Designing a minibinder against an InsH domain protein

The target is a transposase InsH N-terminal domain-containing protein from Lachnospiraceae. Its binding site is a mostly helical surface, where nonpolar side chains lie among charged and polar ones.

Target sequence: MLNNKYYNEFFEIGQQKINFSFFELCLPDDDPVYTLKKVMEELDFSGLLANCSDKGRIGYNPIMMYAVVTYANMRGVRAVDRIVELCERDLAFIWLTKGQRPKRDAFYEFKNKKTDG

Starting binder, 74 residues: SEEEEKEKKRYRKLLRKLIDALADISEEHGDDEGDERIRMLKARLSEDLDPEEDKEALKIAFKILIKFFDSIIQ

Modelled complex:
Amino acid sequence: MLNNKYYNEFFEIGQQKINFSFFELCLPDDDPVYTLKKVMEELDFSGLLANCSDKGRIGYNPIMMYAVVTYANMRGVRAVDRIVELCERDLAFIWLTKGQRPKRDAFYEFKNKKTDG
Amino acid sequence: SEEEEKEKKRYRKLLRKLIDALADISEEHGDDEGDERIRMLKARLSEDLDPEEDKEALKIAFKILIKFFDSIIQ
């Protein structure tokens, strides 16, 4: 579902790329997180998104959550509390989440929705 | 070109990290098919492939990770 609202939001499809940003000044150009997001844009998320049937409530963009968990695993981090800390303090994770701070419950809700399939 | 070499270096850096993560997860699951695919991805790191082939290997690695999704969060 390349035109899915979560896909378009996370990869900023149809938005002006306004940015500058603080991140361009403080996060090195060669940070692997940029390459992660670029490659992820070419993936098929239809399986992941099919398990997210009720999106109007609470919860974060599932593609964003997948990116966060994937990158944490690449950094050798799989414990939820450590991933939460990365999203609060690590520039690459803050960039991935656009400053959103998913907490422990959000990660477990994300995991539970994926397994409902 | 120098720009192509930088891009190749970025893809290979990311691919190596992803393969290491997958190997740890696949070992926990004992999935023979997953182990075979991971071994083939590791072999590609030993080859001097162009950036497009490295990008395709990354996509395969991500698809394998999705299969192990339940194991990537503790």

At the start, binder helix 1 lies against target residues including T35, L36 and M74. Helix 3 meets the target's V39, E42 and L43, while helix 4 and the tail reach its V69, N73, R78 and F110. All structures here are computed, and every verdict on binding comes from those predictions, not from measurement. Each trial makes one mutation in the parent sequence, meaning the best binder so far.

1. Binder E28 in helix 1 forms a salt bridge with target R78, so what follows from E to D at position 28? Predicted affinity is essentially unchanged, and the parent sequence stays. Aspartate makes the same bridge, suggesting that the flexible arginine can meet either length of acid.

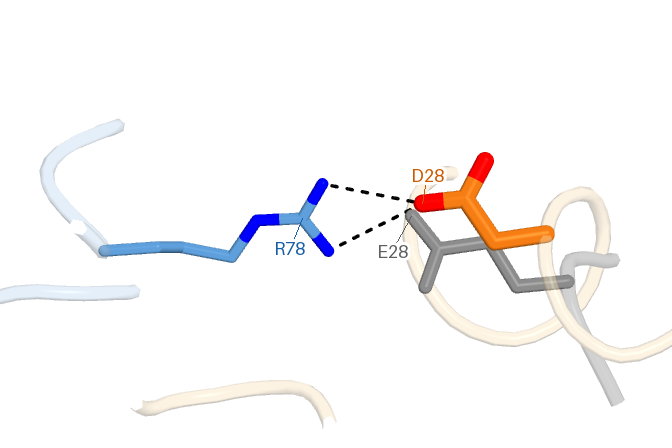
E to D at position 28 beside target R78, with the old side chain gray, the new one orange and target residues blue. Throughout, dashed lines are the polar contacts of just the one model drawn; the discussion ignores those that don't recur across predictions.

2. What does R to K at position 10 do, where the helix 1 arginine only grazes target D29, D30 and T35? The model finds binding about as likely as before, and arginine stays. Lysine rests against T35, while binder K17 loses contact with target M74. These small shifts may offset each other.

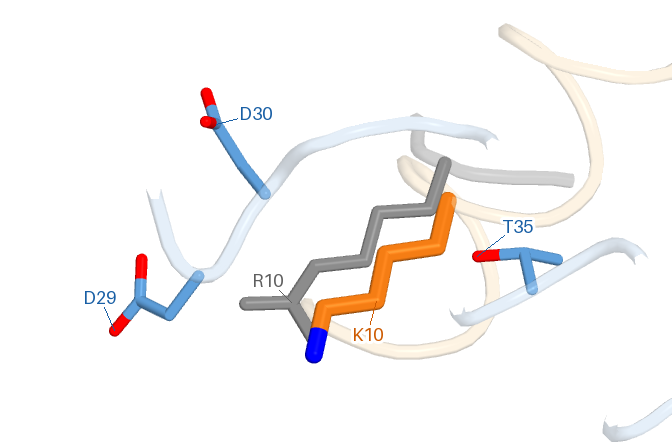
R to K at position 10, with target D29, D30 and T35.

3. Binder L65, in a loop, leans on target T70. How does L to A at position 65 fare? It is expected to bind about equally well and is not adopted. Alanine only skims target Y66 and T70, and binder F69 picks up target V69. The leucine's bulk appears dispensable in this parent sequence.

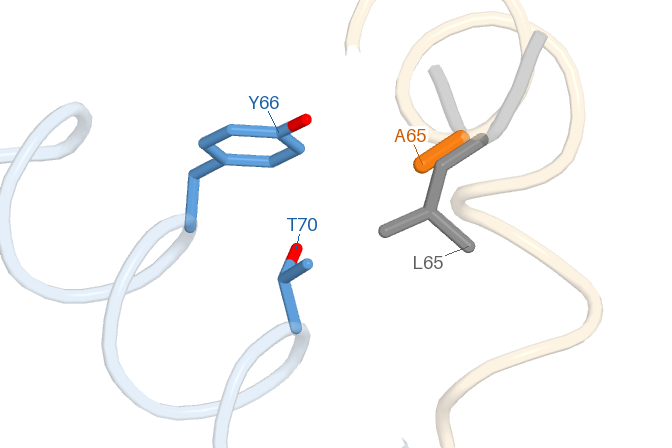
L to A at position 65, with target Y66 and T70.

4. In helix 4, binder F69 sits against target Y66, F110 and K114. Does F to Y at position 69 matter? Predicted affinity holds level, so phenylalanine remains. Tyrosine hydrogen-bonds to the backbone of F110 and lies against target F110 and K111. The new bond may only repay the cost of taking the hydroxyl out of water.

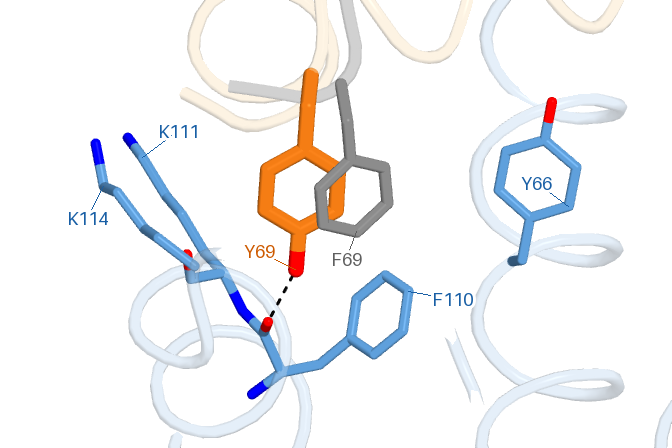
F to Y at position 69, with target Y66, F110, K111 and K114.

5. What comes of L to F at position 14, where the helix 1 leucine touches target T35, L36 and M74? No real change in binding is predicted, and leucine stays. The ring keeps those partners and adds target V39, but binder K17 and K55 lose their packing against target M74 and E42, respectively. A larger nonpolar group seems to fit at some cost to other contacts.

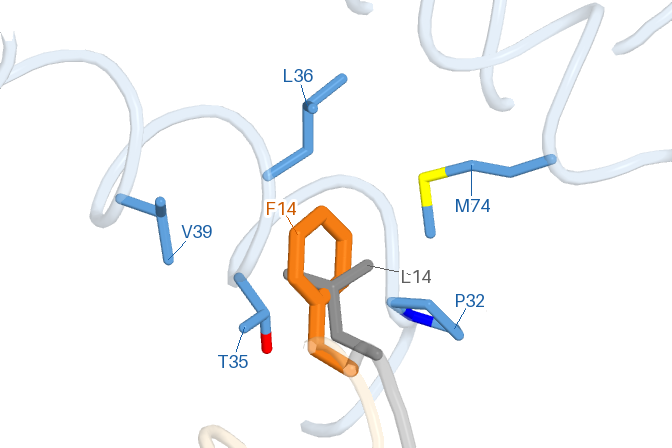
L to F at position 14, with target P32, T35, L36, V39 and M74.

6. Binder L18, also in helix 1, rests on target M74. What happens with L to R at position 18? The variant is far less likely to bind, by the model, and is discarded. It cannot be placed reliably on the target, so its contacts are unknown. Pressing a charge against nonpolar methionine is the probable difficulty.

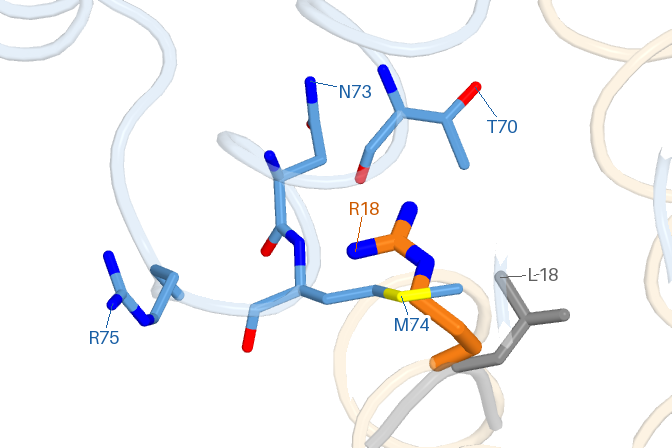
L to R at position 18, overlaid on the parent sequence's pose, with target T70, N73, M74 and R75.

7. Binder F62 in helix 3 contacts target L36, V39, M40, L43 and T70, with a backbone hydrogen bond to target Y66. What is the effect of F to L at position 62? Predicted affinity is higher, and this variant becomes the parent sequence. Leucine gives up M40 and T70 but keeps the rest, and binder K63 now reaches L43. The smaller side chain may let the helix settle more comfortably, even though it touches less.

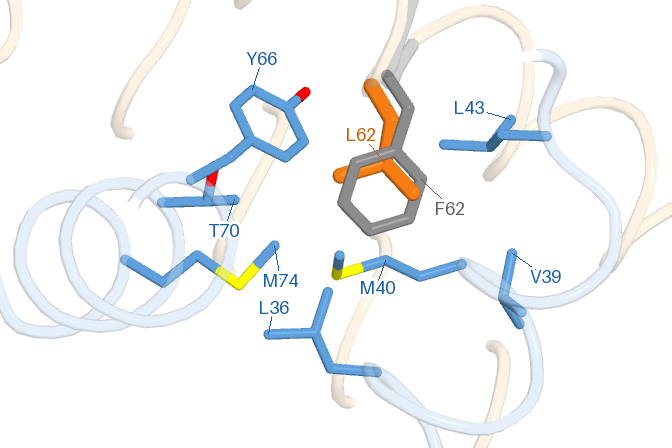
F to L at position 62, with target L36, V39, M40, L43, Y66 and T70.

8. How does I to L at position 72 turn out, given that this helix 4 isoleucine touches target V69 and has a backbone hydrogen bond to target N73? Expected binding is much the same, so the parent sequence stands. Leucine keeps both interactions and also presses on N73, while binder I73 gains target V80 and F107. These added contacts bring no evident benefit.

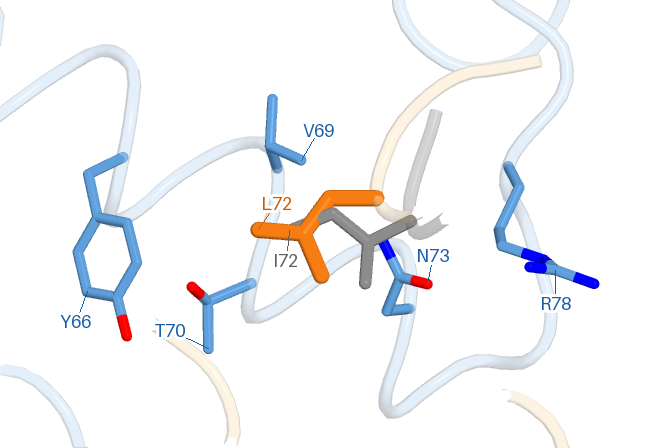
I to L at position 72, with target Y66, V69, T70, N73 and R78.

9. Binder A21 in helix 1 scarcely reaches target N73 and M74. What does A to I at position 21 bring? The mutation is predicted to boost binding and is carried forward. Isoleucine sits against both residues, probably filling space that alanine leaves open. Farther away, binder L65, I66 and F69 gain target Y66, F45 and L48, respectively, which suggests a closer fit overall.

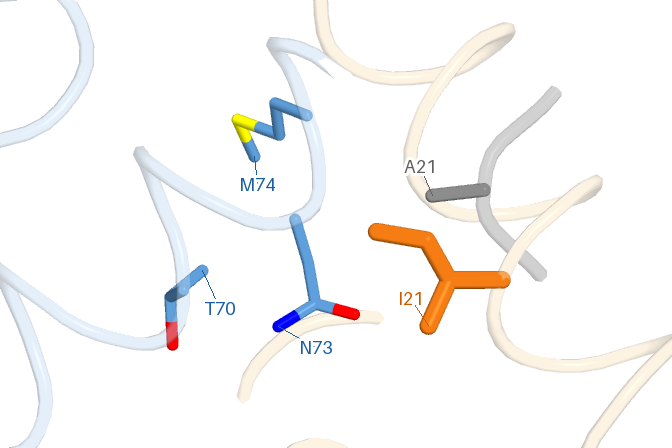
A to I at position 21, with target T70, N73 and M74.

10. With I21 in place, binder I72 touches target V69 and N73 and has its backbone hydrogen bond to N73. How does I to L at position 72 fare in this setting? The variant is expected to be a stronger binder and becomes the parent sequence. Leucine has the same partners, and binder D70 gains contact with target K111. The local contacts do not explain the difference from trial 8, but the parent sequences differ only at position 21, so I21 may seat the binder in a way that suits leucine's shape.

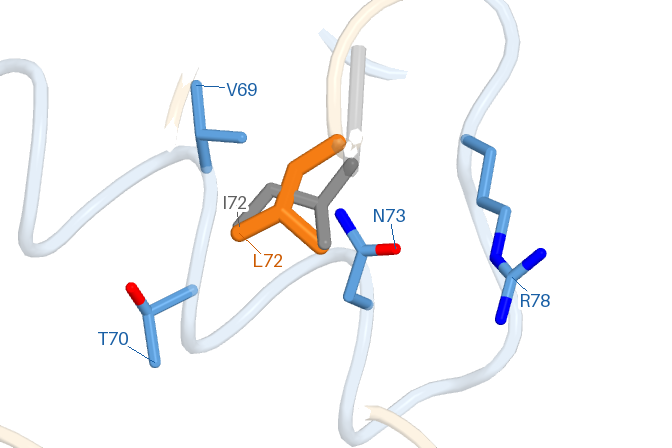
I to L at position 72, with target V69, T70, N73 and R78.

11. Binder K55 in helix 3 lies against target V39 and E42 and forms a salt bridge with the latter. What results from K to P at position 55? Predicted affinity is much lower, and lysine is retained. No dependable bound arrangement emerges. Proline removes the charge and, lacking a backbone NH, may also disturb the helix; this trial cannot separate the two effects.

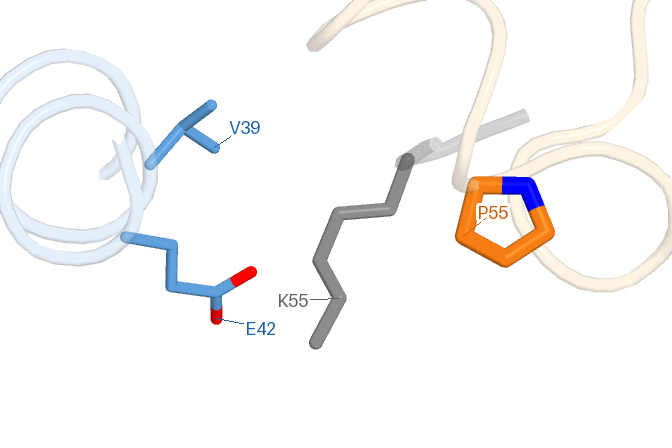
K to P at position 55, with target V39 and E42.

12. What about K to R at position 13, where the helix 1 lysine now just brushes target P32? Binding is neither more nor less likely, by the model, and lysine stays. Arginine keeps the charge and the same faint contact, as suits a peripheral position. Binder K67 and D70 gain a backbone hydrogen bond and a salt bridge, respectively, with target K114, to no apparent advantage.

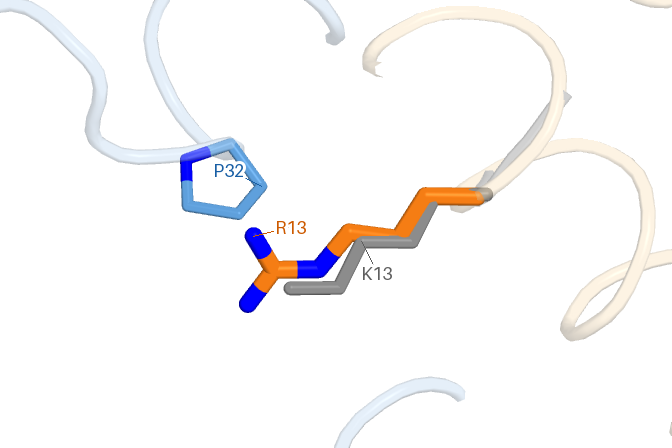
K to R at position 13, with target P32.

13. From its loop, binder I66 nestles against target F45, L48 and Y66. Where does I to V at position 66 lead? The mutation is predicted to diminish binding and is dropped. Valine reaches only Y66, and new contacts from binder K13 and L14 to target P32 do not compensate. Isoleucine's extra carbon seems needed to span this nonpolar patch.

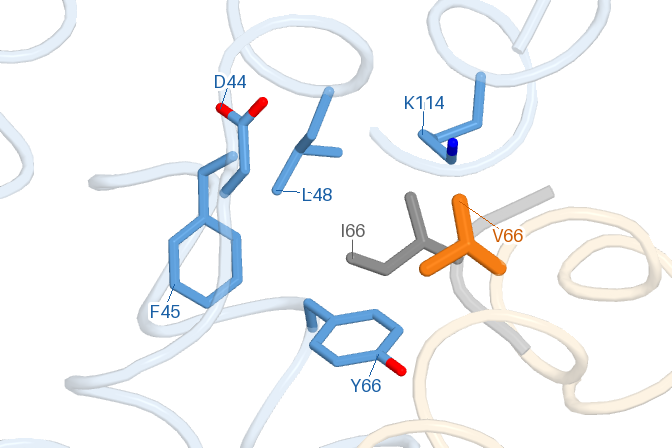
I to V at position 66, with target D44, F45, L48, Y66 and K114.

14. Binder L14 still meets target T35, L36 and M74, so what does Y offer in the mutation L to Y at position 14? A weaker binder is expected, and leucine remains. Tyrosine hydrogen-bonds to the backbone of target P32 and touches P32, T35 and M74, but loses L36. Since phenylalanine is tolerated in trial 5, the hydroxyl is a likelier cause than ring size, although the parent sequences differ.

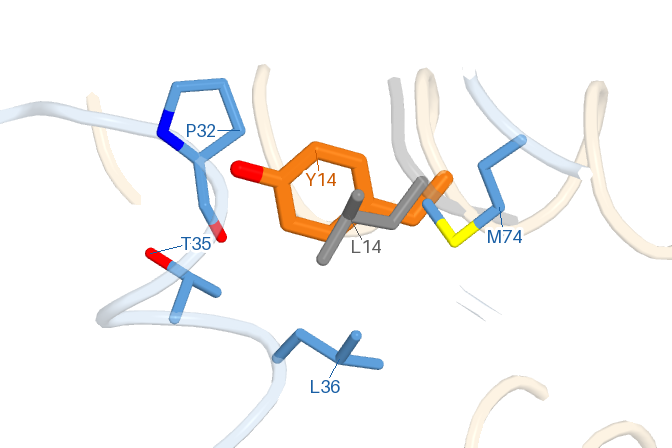
L to Y at position 14, with target P32, T35, L36 and M74.

15. Binder L62 now contacts target L36 and L43 and keeps its backbone hydrogen bond to target Y66. How does the design respond to L to R at position 62? The mutation is predicted to diminish binding sharply and is rejected. The model offers no trustworthy placement of this variant. A site that accepts phenylalanine and favors leucine probably cannot accommodate a buried charge.

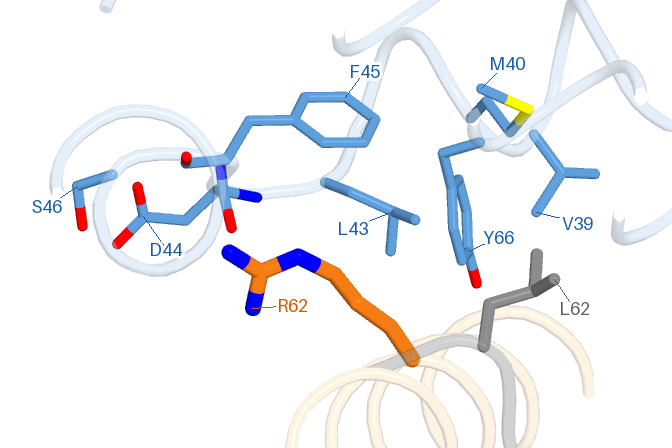
L to R at position 62, overlaid on the parent sequence's pose, with target V39, M40, L43, F45 and Y66.

16. Binder K67 in helix 4 has no lasting contact with the target. What follows from K to R at position 67? Predicted affinity hardly moves, leaving the parent sequence as it is. The new residue makes a backbone hydrogen bond with target K114, which may be too exposed to water to add much.

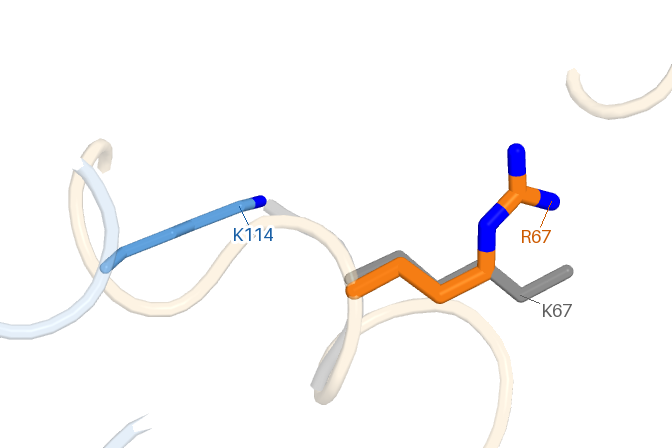
K to R at position 67, with target K114.

17. What is the result of K to Y at position 17, where the helix 1 lysine lies along target M74? By the model, this variant is less likely to bind, so lysine is kept. Tyrosine also touches M74, and the contacts leave the decline unexplained. Losing lysine's charge or flexibility could contribute.

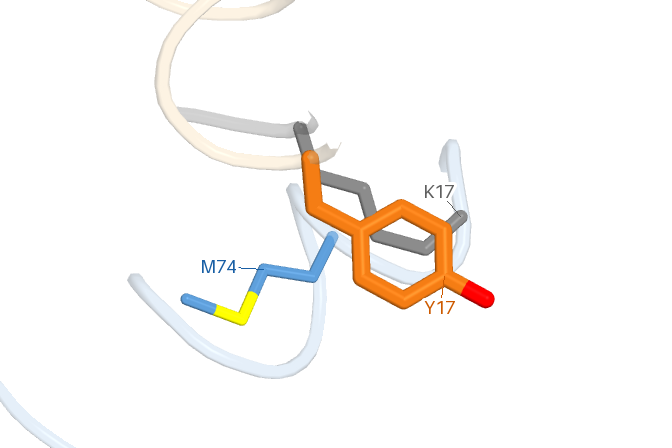
K to Y at position 17, with target M74.

18. In the current parent sequence, binder F69 rests on target F110. How does F to M at position 69 compare? It is expected to be a comparable binder and is not carried forward. Methionine touches target L48, Y66 and F110. Together with trial 4, this suggests that several large, mostly nonpolar side chains serve here.

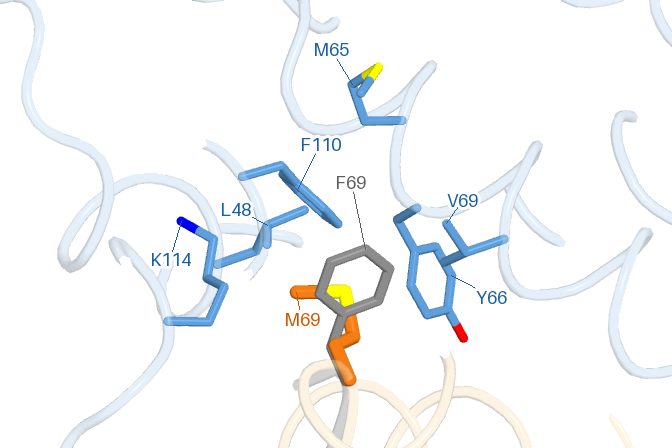
F to M at position 69, with target L48, Y66, V69 and F110.

19. Binder L72 sits against target V69 and N73, with a backbone hydrogen bond to N73. What does L to T at position 72 do? Predicted affinity is lower, and leucine stays. Threonine keeps both interactions with N73 but loses V69. Isoleucine and leucine each reach that valine, so threonine is probably too small and polar to cover it.

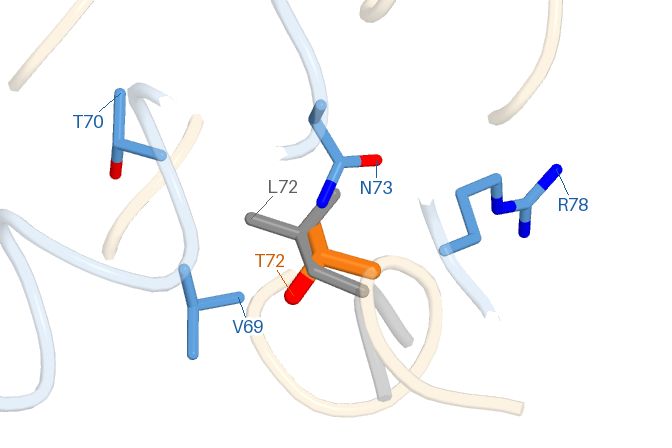
L to T at position 72, with target V69, T70, N73 and R78.

The best design comes from trial 10 and combines F to L at position 62, A to I at position 21 and I to L at position 72. Its predicted affinity is far higher than the starting binder's, and its interface is modelled with confidence.

Final sequence: SEEEEKEKKRYRKLLRKLIDILADISEEHGDDEGDERIRMLKARLSEDLDPEEDKEALKIALKILIKFFDSLIQ

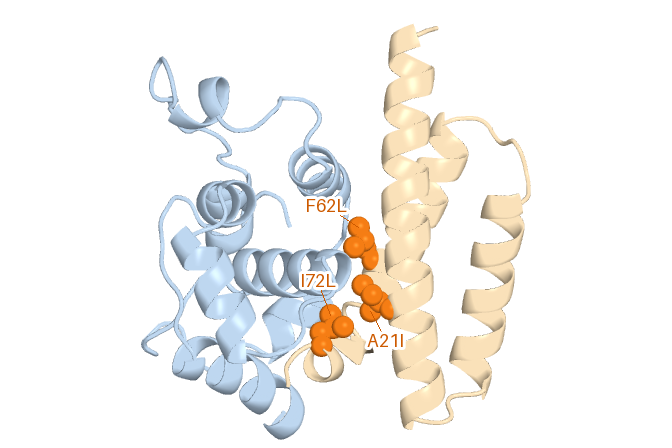
The whole final complex, with the target pale blue, the binder pale orange and the side chains that differ from the start as orange spheres.

For this target, the predictions favor well-fitted aliphatic side chains. On the binder, that means leucine at 62 against target L36 and L43, isoleucine at 21 against target N73 and M74, and isoleucine at 66 across target F45, L48 and Y66. Leucine at 72, against target V69 and N73, is preferred once I21 is present. Binder L14 and L18 complete the nonpolar cover over target M74. Position 14 also tolerates phenylalanine, 65 tolerates alanine, and 69 accepts tyrosine or methionine.

Around this core, the modelled interface pairs binder K55 and K59 with target E42, and an acid at 28 with target R78. The binder's I73 and Q74 add backbone hydrogen bonds, though no trial tests them. The predictions disfavor arginine at 18 or 62 and proline at 55 most strongly, followed by tyrosine at 14 or 17, valine at 66 and threonine at 72. Like-charge swaps at the edges make little predicted difference, and an extra contact or hydrogen bond is not enough by itself to signal a better design.